Target, an ABC transporter from a Porticoccaceae bacterium: MARYIIFGLLLSAATLSFSNEGDSNDPFEGFNRVFYELNFNILDPLLIKPVAVVYDGIAPKPLRVGLRNFFSNLDEIPNLANNILQGKLSAAGQNGGRFIINTTFGLAGFLDIAKSAGLYPAEKEDFGQTLAVWGVPEGPYLMLPFFGPSTLRDAPSNYVDSLLDPFNYNDSLSVRVAVKGVDLISLRADLLGIDDVMSGDEYLFVRDVYLQNREYVISDGVIEDDFDDLEDY

Starting nanobody (both chains are numbered sequentially): QVQLVESGGGLVQPGGSLRLSCAASGFTLDYFNNYWVRQAPGKGPEWLSHMYRGSDSTKYTDSVKGRFTISRDNAKNTLYLQMNSLKPDDTAVYYCVAEAYALYGVFYWGQGTQVTVSS

This is the structural model for those sequences.
């Protein structure tokens, strides 16, 4: 449900913007500001943060760590696929190895056994990064309801990455929403101590920082020295 | 109270070295991606380096690779940037940045520390 709602909203945003009048990466600014207000002034303070506060107060530390490990293990699947598509074969091998080890010996990823064996988590790779490596421009800035900053390239790419999430093939909408909700709440709970510094001209700052950080993250399309490690065997 | 406080900036001659520090309070740096970002006069921000959360994995932009080294001391909750072989082009305000909440797309920024490389 949530991914189809986001996809539908992106299509609506695309049809609302016809202007090239000067803000080259934010032709949808009016639309984006509405969703910025929704996310920061309605959804977070009235729903997501209160639930995260309850989760923080009742969930013991081992459970919180276990859930984060579980979702990180699910992320290994799209990370592997995107690393292959970018030609990063050593990183893809690491994703596959971590996924197999943690799924079989780590209680479906609840325990990060691979990390204990010296196979550390790598940075996330998403399909938006793959498209950027393939030369697809980022397009206009988008503020997604529930999901936050993105671009016209990156937002549909999240849908493509979601096709590699095993829970998205569950027929029950309630299960799909619940899994995404638990993931979101666990992430939000880790941030409860830092809410007080969000002030000022937040929309433009959030947009500009996201776009700059995204460019930095994508600029590492160079294949790392992971092949050297294999050579030493 | 959440704060990122940078220190260690100053005036240095070309070819010199500086070590920047970023002390965090109110939260644990290791739970977040930690970045160094600089802004030279009249230019936009440049993202230099980061450490991936919960890991010793690091990444550098090409302009500083080989000269700058990012590190984190989790016991002191402090991020470091060792800057070697400094050039006049490295003159900027250097910011410590923690990546926070994906829903907001928010990065927490310190106040910045000035680094000036001049003969």
């Amino acid at each position: 449900m949530a991914r189809y709602i986001i996809f539908g909203l992106l299509l609506s945003a695309a049809t609302l913007s016809f202007s090239n009048e000067g803000d080259s990466n934010d032709p949808f600014e009016g639309f984006n500001r509405v969703f910025y207000e929704l996310n920061f002034n309605i959804l977070d303070p009235l729903l997501i943060k209160p639930v995260a506060v309850v989760y923080d107060g009742i969930a013991p530390k081992p459970l919180r760590v276990g859930l984060r490990n579980f979702f990180s293990n699910l992320d290994e699947i799209p990370n592997l696929a995107n690393n292959i598509l970018q030609g990063k074969l050593s990183a893809a091998g690491q994703n596959g190895g971590r996924f197999i080890i943690n799924t079989t010996f780590g209680l479906a990823g609840f325990l990060d056994i691979a990390k204990s064996a010296g196979l550390y988590p790598a940075e996330k790779e998403d399909f938006g990064q793959t498209l950027a490596v393939w030369g697809v421009p980022e397009g206009p800035y988008l503020m997604l309801p529930f999901f936050g900053p993105s671009t016209l390239r990156d937002a549909p790419s999240n849908y493509v990455d979601s096709l590699l999430d095993p829970f998205n093939y569950n027929d029950s909408l309630s299960v799909r929403v619940a899994v995404k909700g638990v993931d979101l709440i666990s992430l939000r709970a880790d941030l409860l101590g830092i809410d007080d510094v969000m002030s000022g001209d937040e929309y433009l700052f959030v947009r500009d920082v996201y776009l700059q950080n995204r460019e930095y993250v994508i600029s590492d399309g160079v294949i790392e020295d992971d092949f050297d490690d294999l050579e030493d065997y | 109270q959440v704060q990122l406080v940078e220190s260690g900036g100053g005036l240095v001659q070309p070819g010199g070295s500086l070590r920047l520090s970023c002390a965090a309070s109110g939260f644990t740096l290791d739970y977040f991606n930690n970045y160094w970002v600089r802004q030279a006069p009249g230019k936009g921000p440049e993202w230099l380096s980061h450490m991936y959360r919960g890991s010793d994995s690091t990444k550098y932009t090409d302009s500083v690779k080989g000269r700058f080294t990012i590190s984190r001391d989790n016991a002191k909750n402090t991020l470091y940037l060792q800057m070697n072989s400094l050039k006049p082009d490295d003159t900027a305000v250097y910011y410590c940045v923690a990546e926070a909440y994906a829903l907001y797309g928010v990065f927490y920024w310190g106040q910045g520390t000035q680094v000036t490389v001049s003969s």

All structures and binding effects here are computed predictions, not experimental measurements.

## Positions 31, 32 and 53

Tyr31Ile + Phe32Leu + Arg53Tyr leaves predicted binding essentially unchanged, so the starting design remains the template. Binder position 31 trades a glancing contact with target Lys61 for one with Asp190, and the new Tyr53 only brushes target Ser72. Leu32 loosens the packing on target Leu191, suggesting that this contact can weaken at little cost.

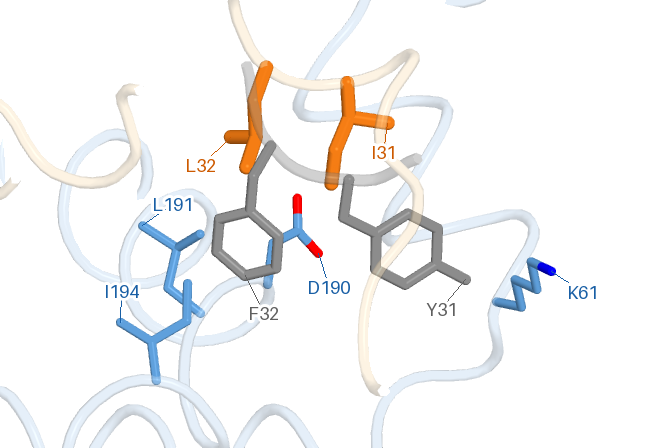
Phe32Leu and Tyr31Ile (old side chains gray, new ones orange) with target Lys61, Asp190, Leu191 and Ile194 (blue). These views use one predicted model apiece and draw its polar contacts as dashes; only those that persist from model to model count as bonds in the text.

## Positions 27, 59 and 104

With Phe27Gln + Lys59Leu + Tyr104Gly, predicted binding is greatly reduced. In the template, Lys59 hydrogen-bonds to the backbone of target Tyr216 and Val217, while Tyr104 hydrogen-bonds to target Asp44 and lies against Asn39, Phe40 and Met198. Binder Phe27 has no stable contact. Removing two well-connected side chains is the likely cause, but the mutant cannot be placed reliably, so its contacts are unknown.

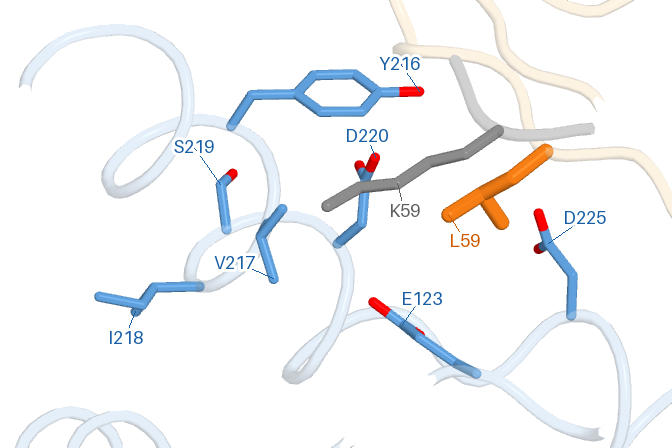
Lys59Leu with target Glu123, Tyr216, Val217 and Asp220.

## Positions 32 and 104

Phe32Met + Tyr104His sharply reduces predicted binding. Met32 keeps target Leu191 and adds Ile194, but His104 gives up the tyrosine's contacts and merely grazes target Phe147 and Pro149. The nanobody shifts, and its Leu103 leaves target Phe146. The smaller, more polar histidine probably suits this partly hydrophobic site poorly.

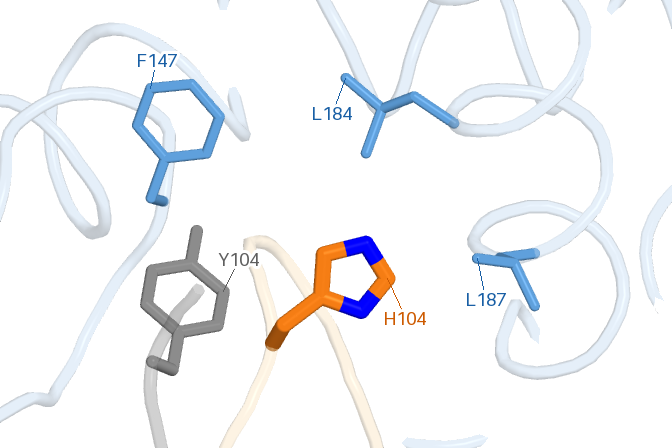
Tyr104His with target Phe147, Leu184 and Leu187, the old binder superimposed on the new pose.

## Positions 103 and 104

Leu103Phe + Tyr104Leu improves predicted binding and becomes the template. Phe103 retains target Asn39, Ile48 and Phe146, exchanging Phe147 for Leu43. Leu104 still rests on target Asn39, Phe40 and Asp44, but lacks a hydroxyl, and binder Tyr101 now supplies the hydrogen bond to Asp44. Binder Ser55 also gains one to the backbone of target Pro121. The benefit may come from this rearrangement as a whole.

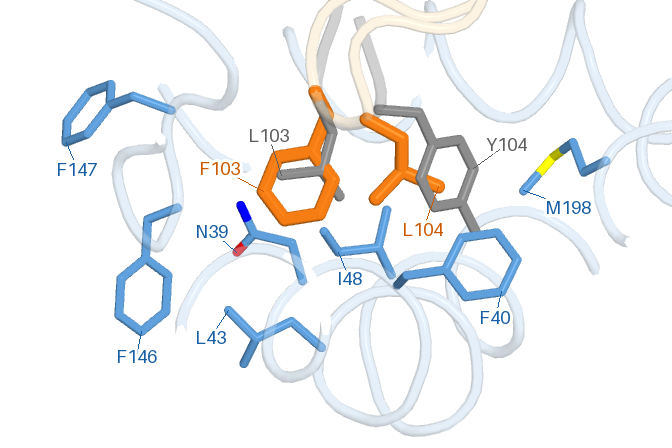
Leu103Phe and Tyr104Leu with target Asn39, Phe40, Leu43, Ile48 and Phe146.

## Positions 32, 101 and 106

For Phe32Tyr + Tyr101Lys + Val106Leu, predicted binding is strongly reduced. Template Tyr101 bonds to target Asp44 and lies against Arg188 and Leu191, whereas Lys101 finds no lasting partner. Lysine lacks the ring and may be repelled by the arginine. Although Tyr32 and Leu106 add contacts, the binder moves and its framework residues Pro45 and Trp47 lose interactions with target Gln212.

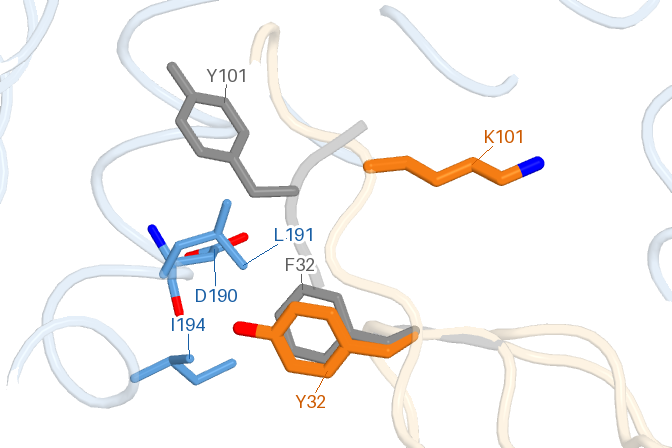
Tyr101Lys and Phe32Tyr with target Asp190, Leu191 and Ile194, the old binder superimposed on the new pose.

## Positions 31, 50 and 107

Tyr31Arg + His50Asn + Phe107Leu reduces predicted binding by a wide margin. Binder His50 hydrogen-bonds to target Glu123 and Tyr216; asparagine bonds to Asn213 instead. Leu107 keeps target Val209 but loses Asn213, and in the altered pose binder Tyr35 leaves target Tyr216. A new salt bridge from Arg31 to target Asp190 apparently cannot offset the disrupted network.

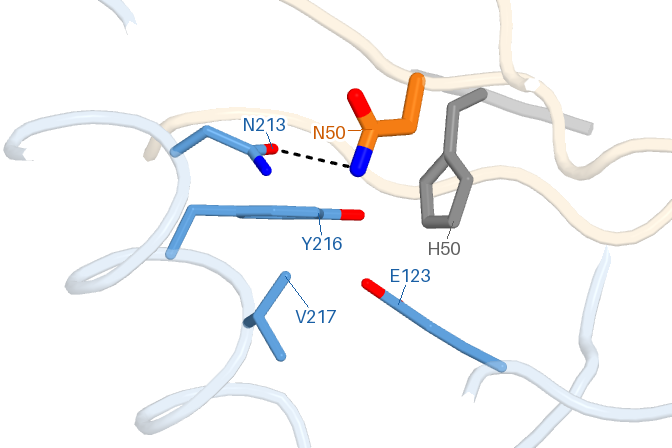
His50Asn with target Glu123, Asn213, Tyr216 and Val217.

## Positions 32 and 59

The Phe32Leu + Lys59Asp mutant has reduced predicted binding. Asp59 preserves the backbone hydrogen bond to target Tyr216 but puts a negative charge near target Glu123 and Asp220. That repulsion plausibly costs more than the lysine's proximity to target Lys88. Leu32 also loses target Asp190 while keeping Leu191.

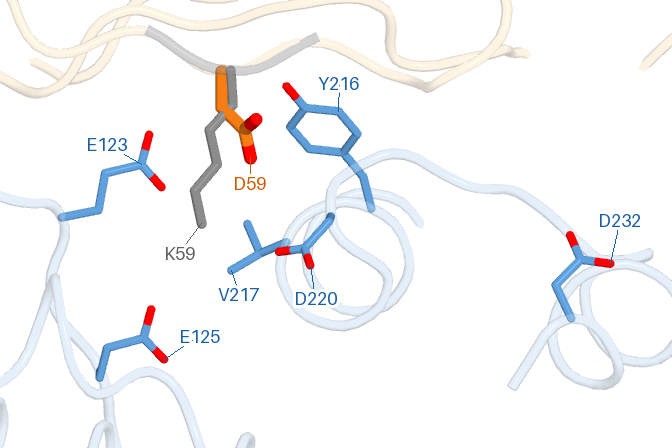
Lys59Asp with target Glu123, Tyr216 and Asp220.

## Positions 56 and 100

With Asp56Asn + Ala100Leu, predicted binding is improved, and both mutations join the template. Binder Ala100 scarcely reaches target Leu191 and Ile194, while the longer leucine settles against both. Asn56 meets target Tyr120, where aspartate had no regular partner, and binder Phe103 adds target Phe147. Better hydrophobic filling and removal of a charge could each contribute.

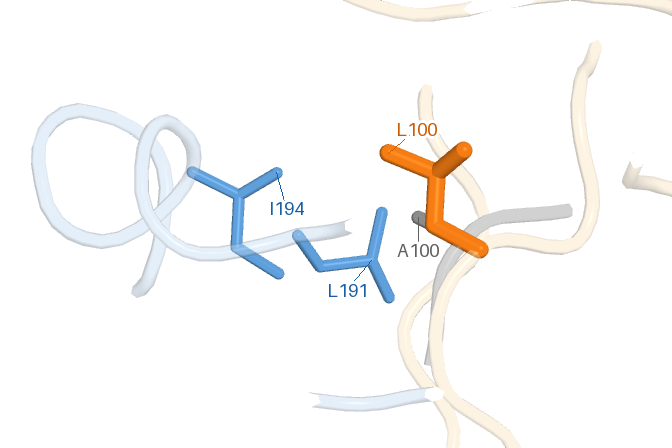
Ala100Leu with target Leu191 and Ile194.

## Positions 101 and 108

Tyr101His + Tyr108Ala reduces predicted binding. His101 keeps target Leu191 but loses Leu187, Arg188 and the hydrogen bond to Asp44. Ala108 no longer reaches target Val197, and the nanobody repositions. Both replacements seem too short to do the tyrosines' work.

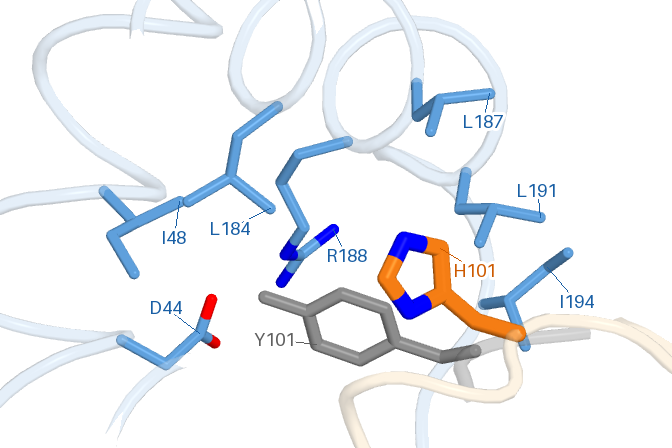
Tyr101His with target Asp44, Leu187, Arg188 and Leu191.

## Positions 52, 100 and 104

In Tyr52Ile + Leu100Ala + Leu104Phe, predicted binding is greatly reduced. Ile52 loses target Lys124, Ala100 only skims target Leu191, and Phe104 keeps target Asn39 without Phe40 or Asp44. As the pose changes, binder Tyr101 also stops packing against Asp44. Lost bulk at 52 and 100 and an ill-fitting ring at 104 are all plausible causes.

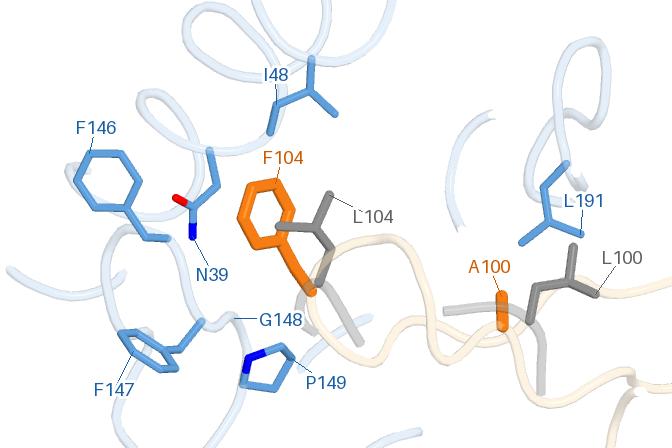
Leu104Phe and Leu100Ala with target Asn39, Phe146, Phe147 and Leu191, the old binder superimposed on the new pose.

## Positions 103 and 108

Phe103Leu + Tyr108His leaves predicted binding about the same, and the template is kept. Leu103 loses target Leu43, Ile48 and Phe147, but holds Phe146 and Asn39 and adds a backbone hydrogen bond to the latter, which may compensate. Unlike alanine, His108 maintains contact with target Val197.

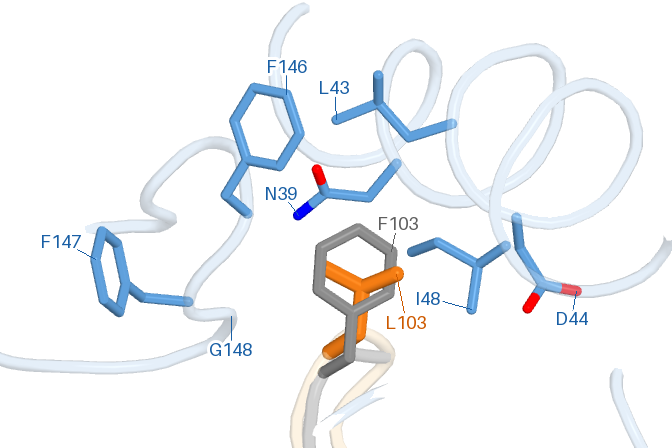
Phe103Leu with target Asn39, Leu43, Ile48, Phe146 and Phe147.

## Positions 53, 56 and 102

Arg53Lys + Asn56Ile + Ala102Trp gives improved predicted binding and is carried forward as the template. Where binder Ala102 only brushes target Gly148 and Pro149, tryptophan spreads across Phe147, Leu184 and Leu187, taking over the Phe147 contact from binder Phe103. Ile56 stays on target Tyr120, and Lys53 has no consistent contact. Covering the hydrophobic patch is the likeliest explanation, though Ala102Trp is not tested alone.

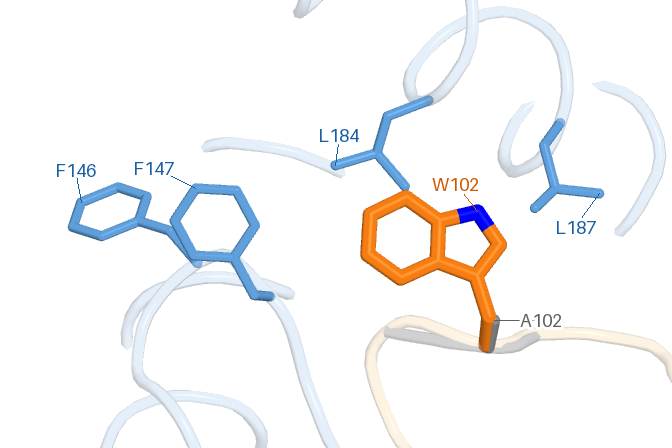
Ala102Trp with target Phe146, Phe147, Leu184 and Leu187.

## Positions 32, 104 and 106

With Phe32Tyr + Leu104Tyr + Val106Ile, predicted binding is reduced. The restored Tyr104 lies against target Phe147 instead of returning to Asn39, Phe40 and Asp44. Ile106 swaps target Met198 for Phe40 and Val206, and Tyr32 loses target Leu187. The binder shifts, breaking the hydrogen bonds from its Tyr101 to target Asp44 and its Lys59 to target Tyr216. Tyrosine at 104 may no longer fit the remodelled loop.

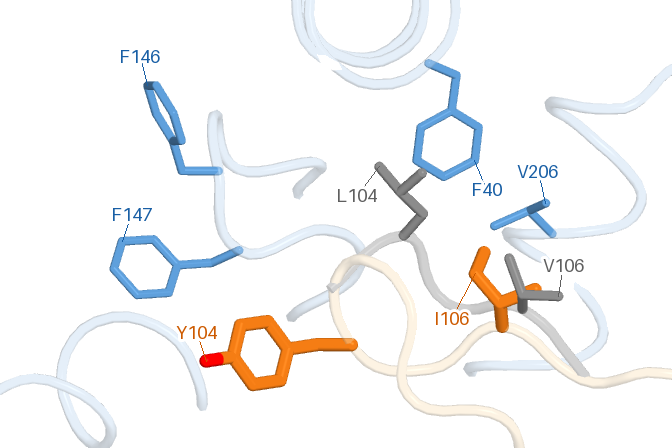
Leu104Tyr and Val106Ile with target Phe40, Phe147 and Val206, the old binder superimposed on the new pose.

## Positions 31 and 56

After Tyr31Pro + Ile56Tyr, predicted binding is practically unchanged, so neither mutation is kept. Pro31 gives up target Arg68, while Tyr56 contacts target Tyr120 as isoleucine does. Elsewhere, binder Tyr52 and Leu100 lose target Lys124 and Leu191, respectively, and binder Val2 gains target Val197. Both mutated positions appear tolerant.

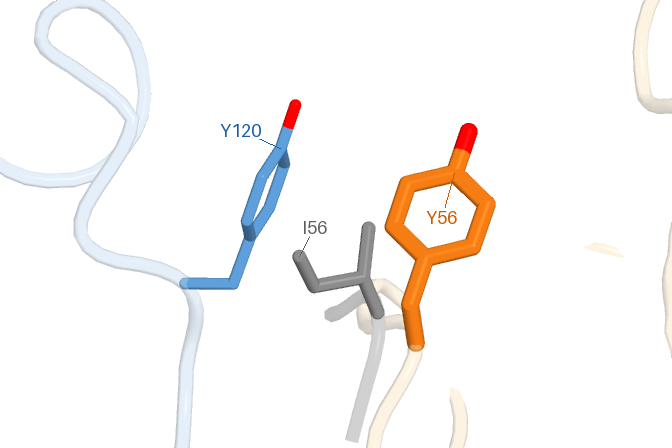
Ile56Tyr with target Tyr120.

## The resulting design and what the target favors

The best design carries Arg53Lys + Asp56Ile + Ala100Leu + Ala102Trp + Leu103Phe + Tyr104Leu. Its predicted binding is greatly improved over the start, and its interface is modelled with confidence.

Final sequence: QVQLVESGGGLVQPGGSLRLSCAASGFTLDYFNNYWVRQAPGKGPEWLSHMYKGSISTKYTDSVKGRFTISRDNAKNTLYLQMNSLKPDDTAVYYCVAELYWFLGVFYWGQGTQVTVSS

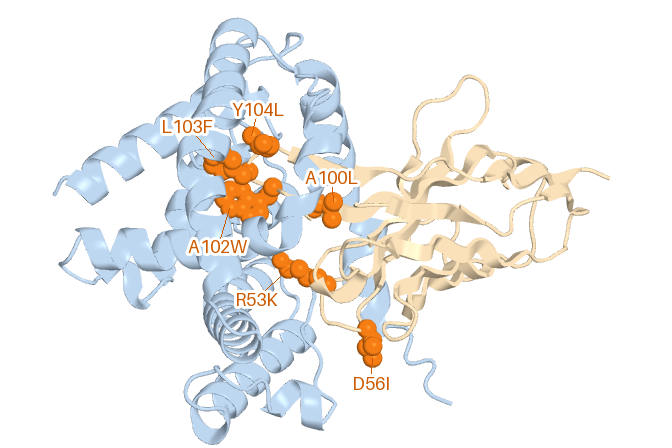
The final complex, with the target pale blue, the binder pale orange and side chains that differ from the start as orange spheres.

The predictions favor a hydrophobic CDR3, although the evidence comes from combined mutations. Binder Leu100 covers target Leu191 and Ile194, Trp102 spans target Phe147, Leu184 and Leu187, and Leu104 sits against target Asn39 and Phe40. Binder Tyr101 combines ring packing with a hydrogen bond to target Asp44. Phenylalanine or leucine serves at binder position 103, and tyrosine or histidine at 108.

Outside CDR3, the favored designs keep binder His50 bonded to target Glu123 and Tyr216, Lys59 beside target Tyr216, and Tyr35, Trp47 and Trp109 along the target's helical stretch from Phe205 to Tyr216. Binder positions 31, 53 and 56 allow more variety.

The predictions disfavor an acidic residue at binder position 59, replacement of His50 or Tyr101, alanine at 100 or 108, and glycine or a ring in place of leucine at 104. Every mutant that shifts the pose has reduced predicted binding, even when it gains new contacts.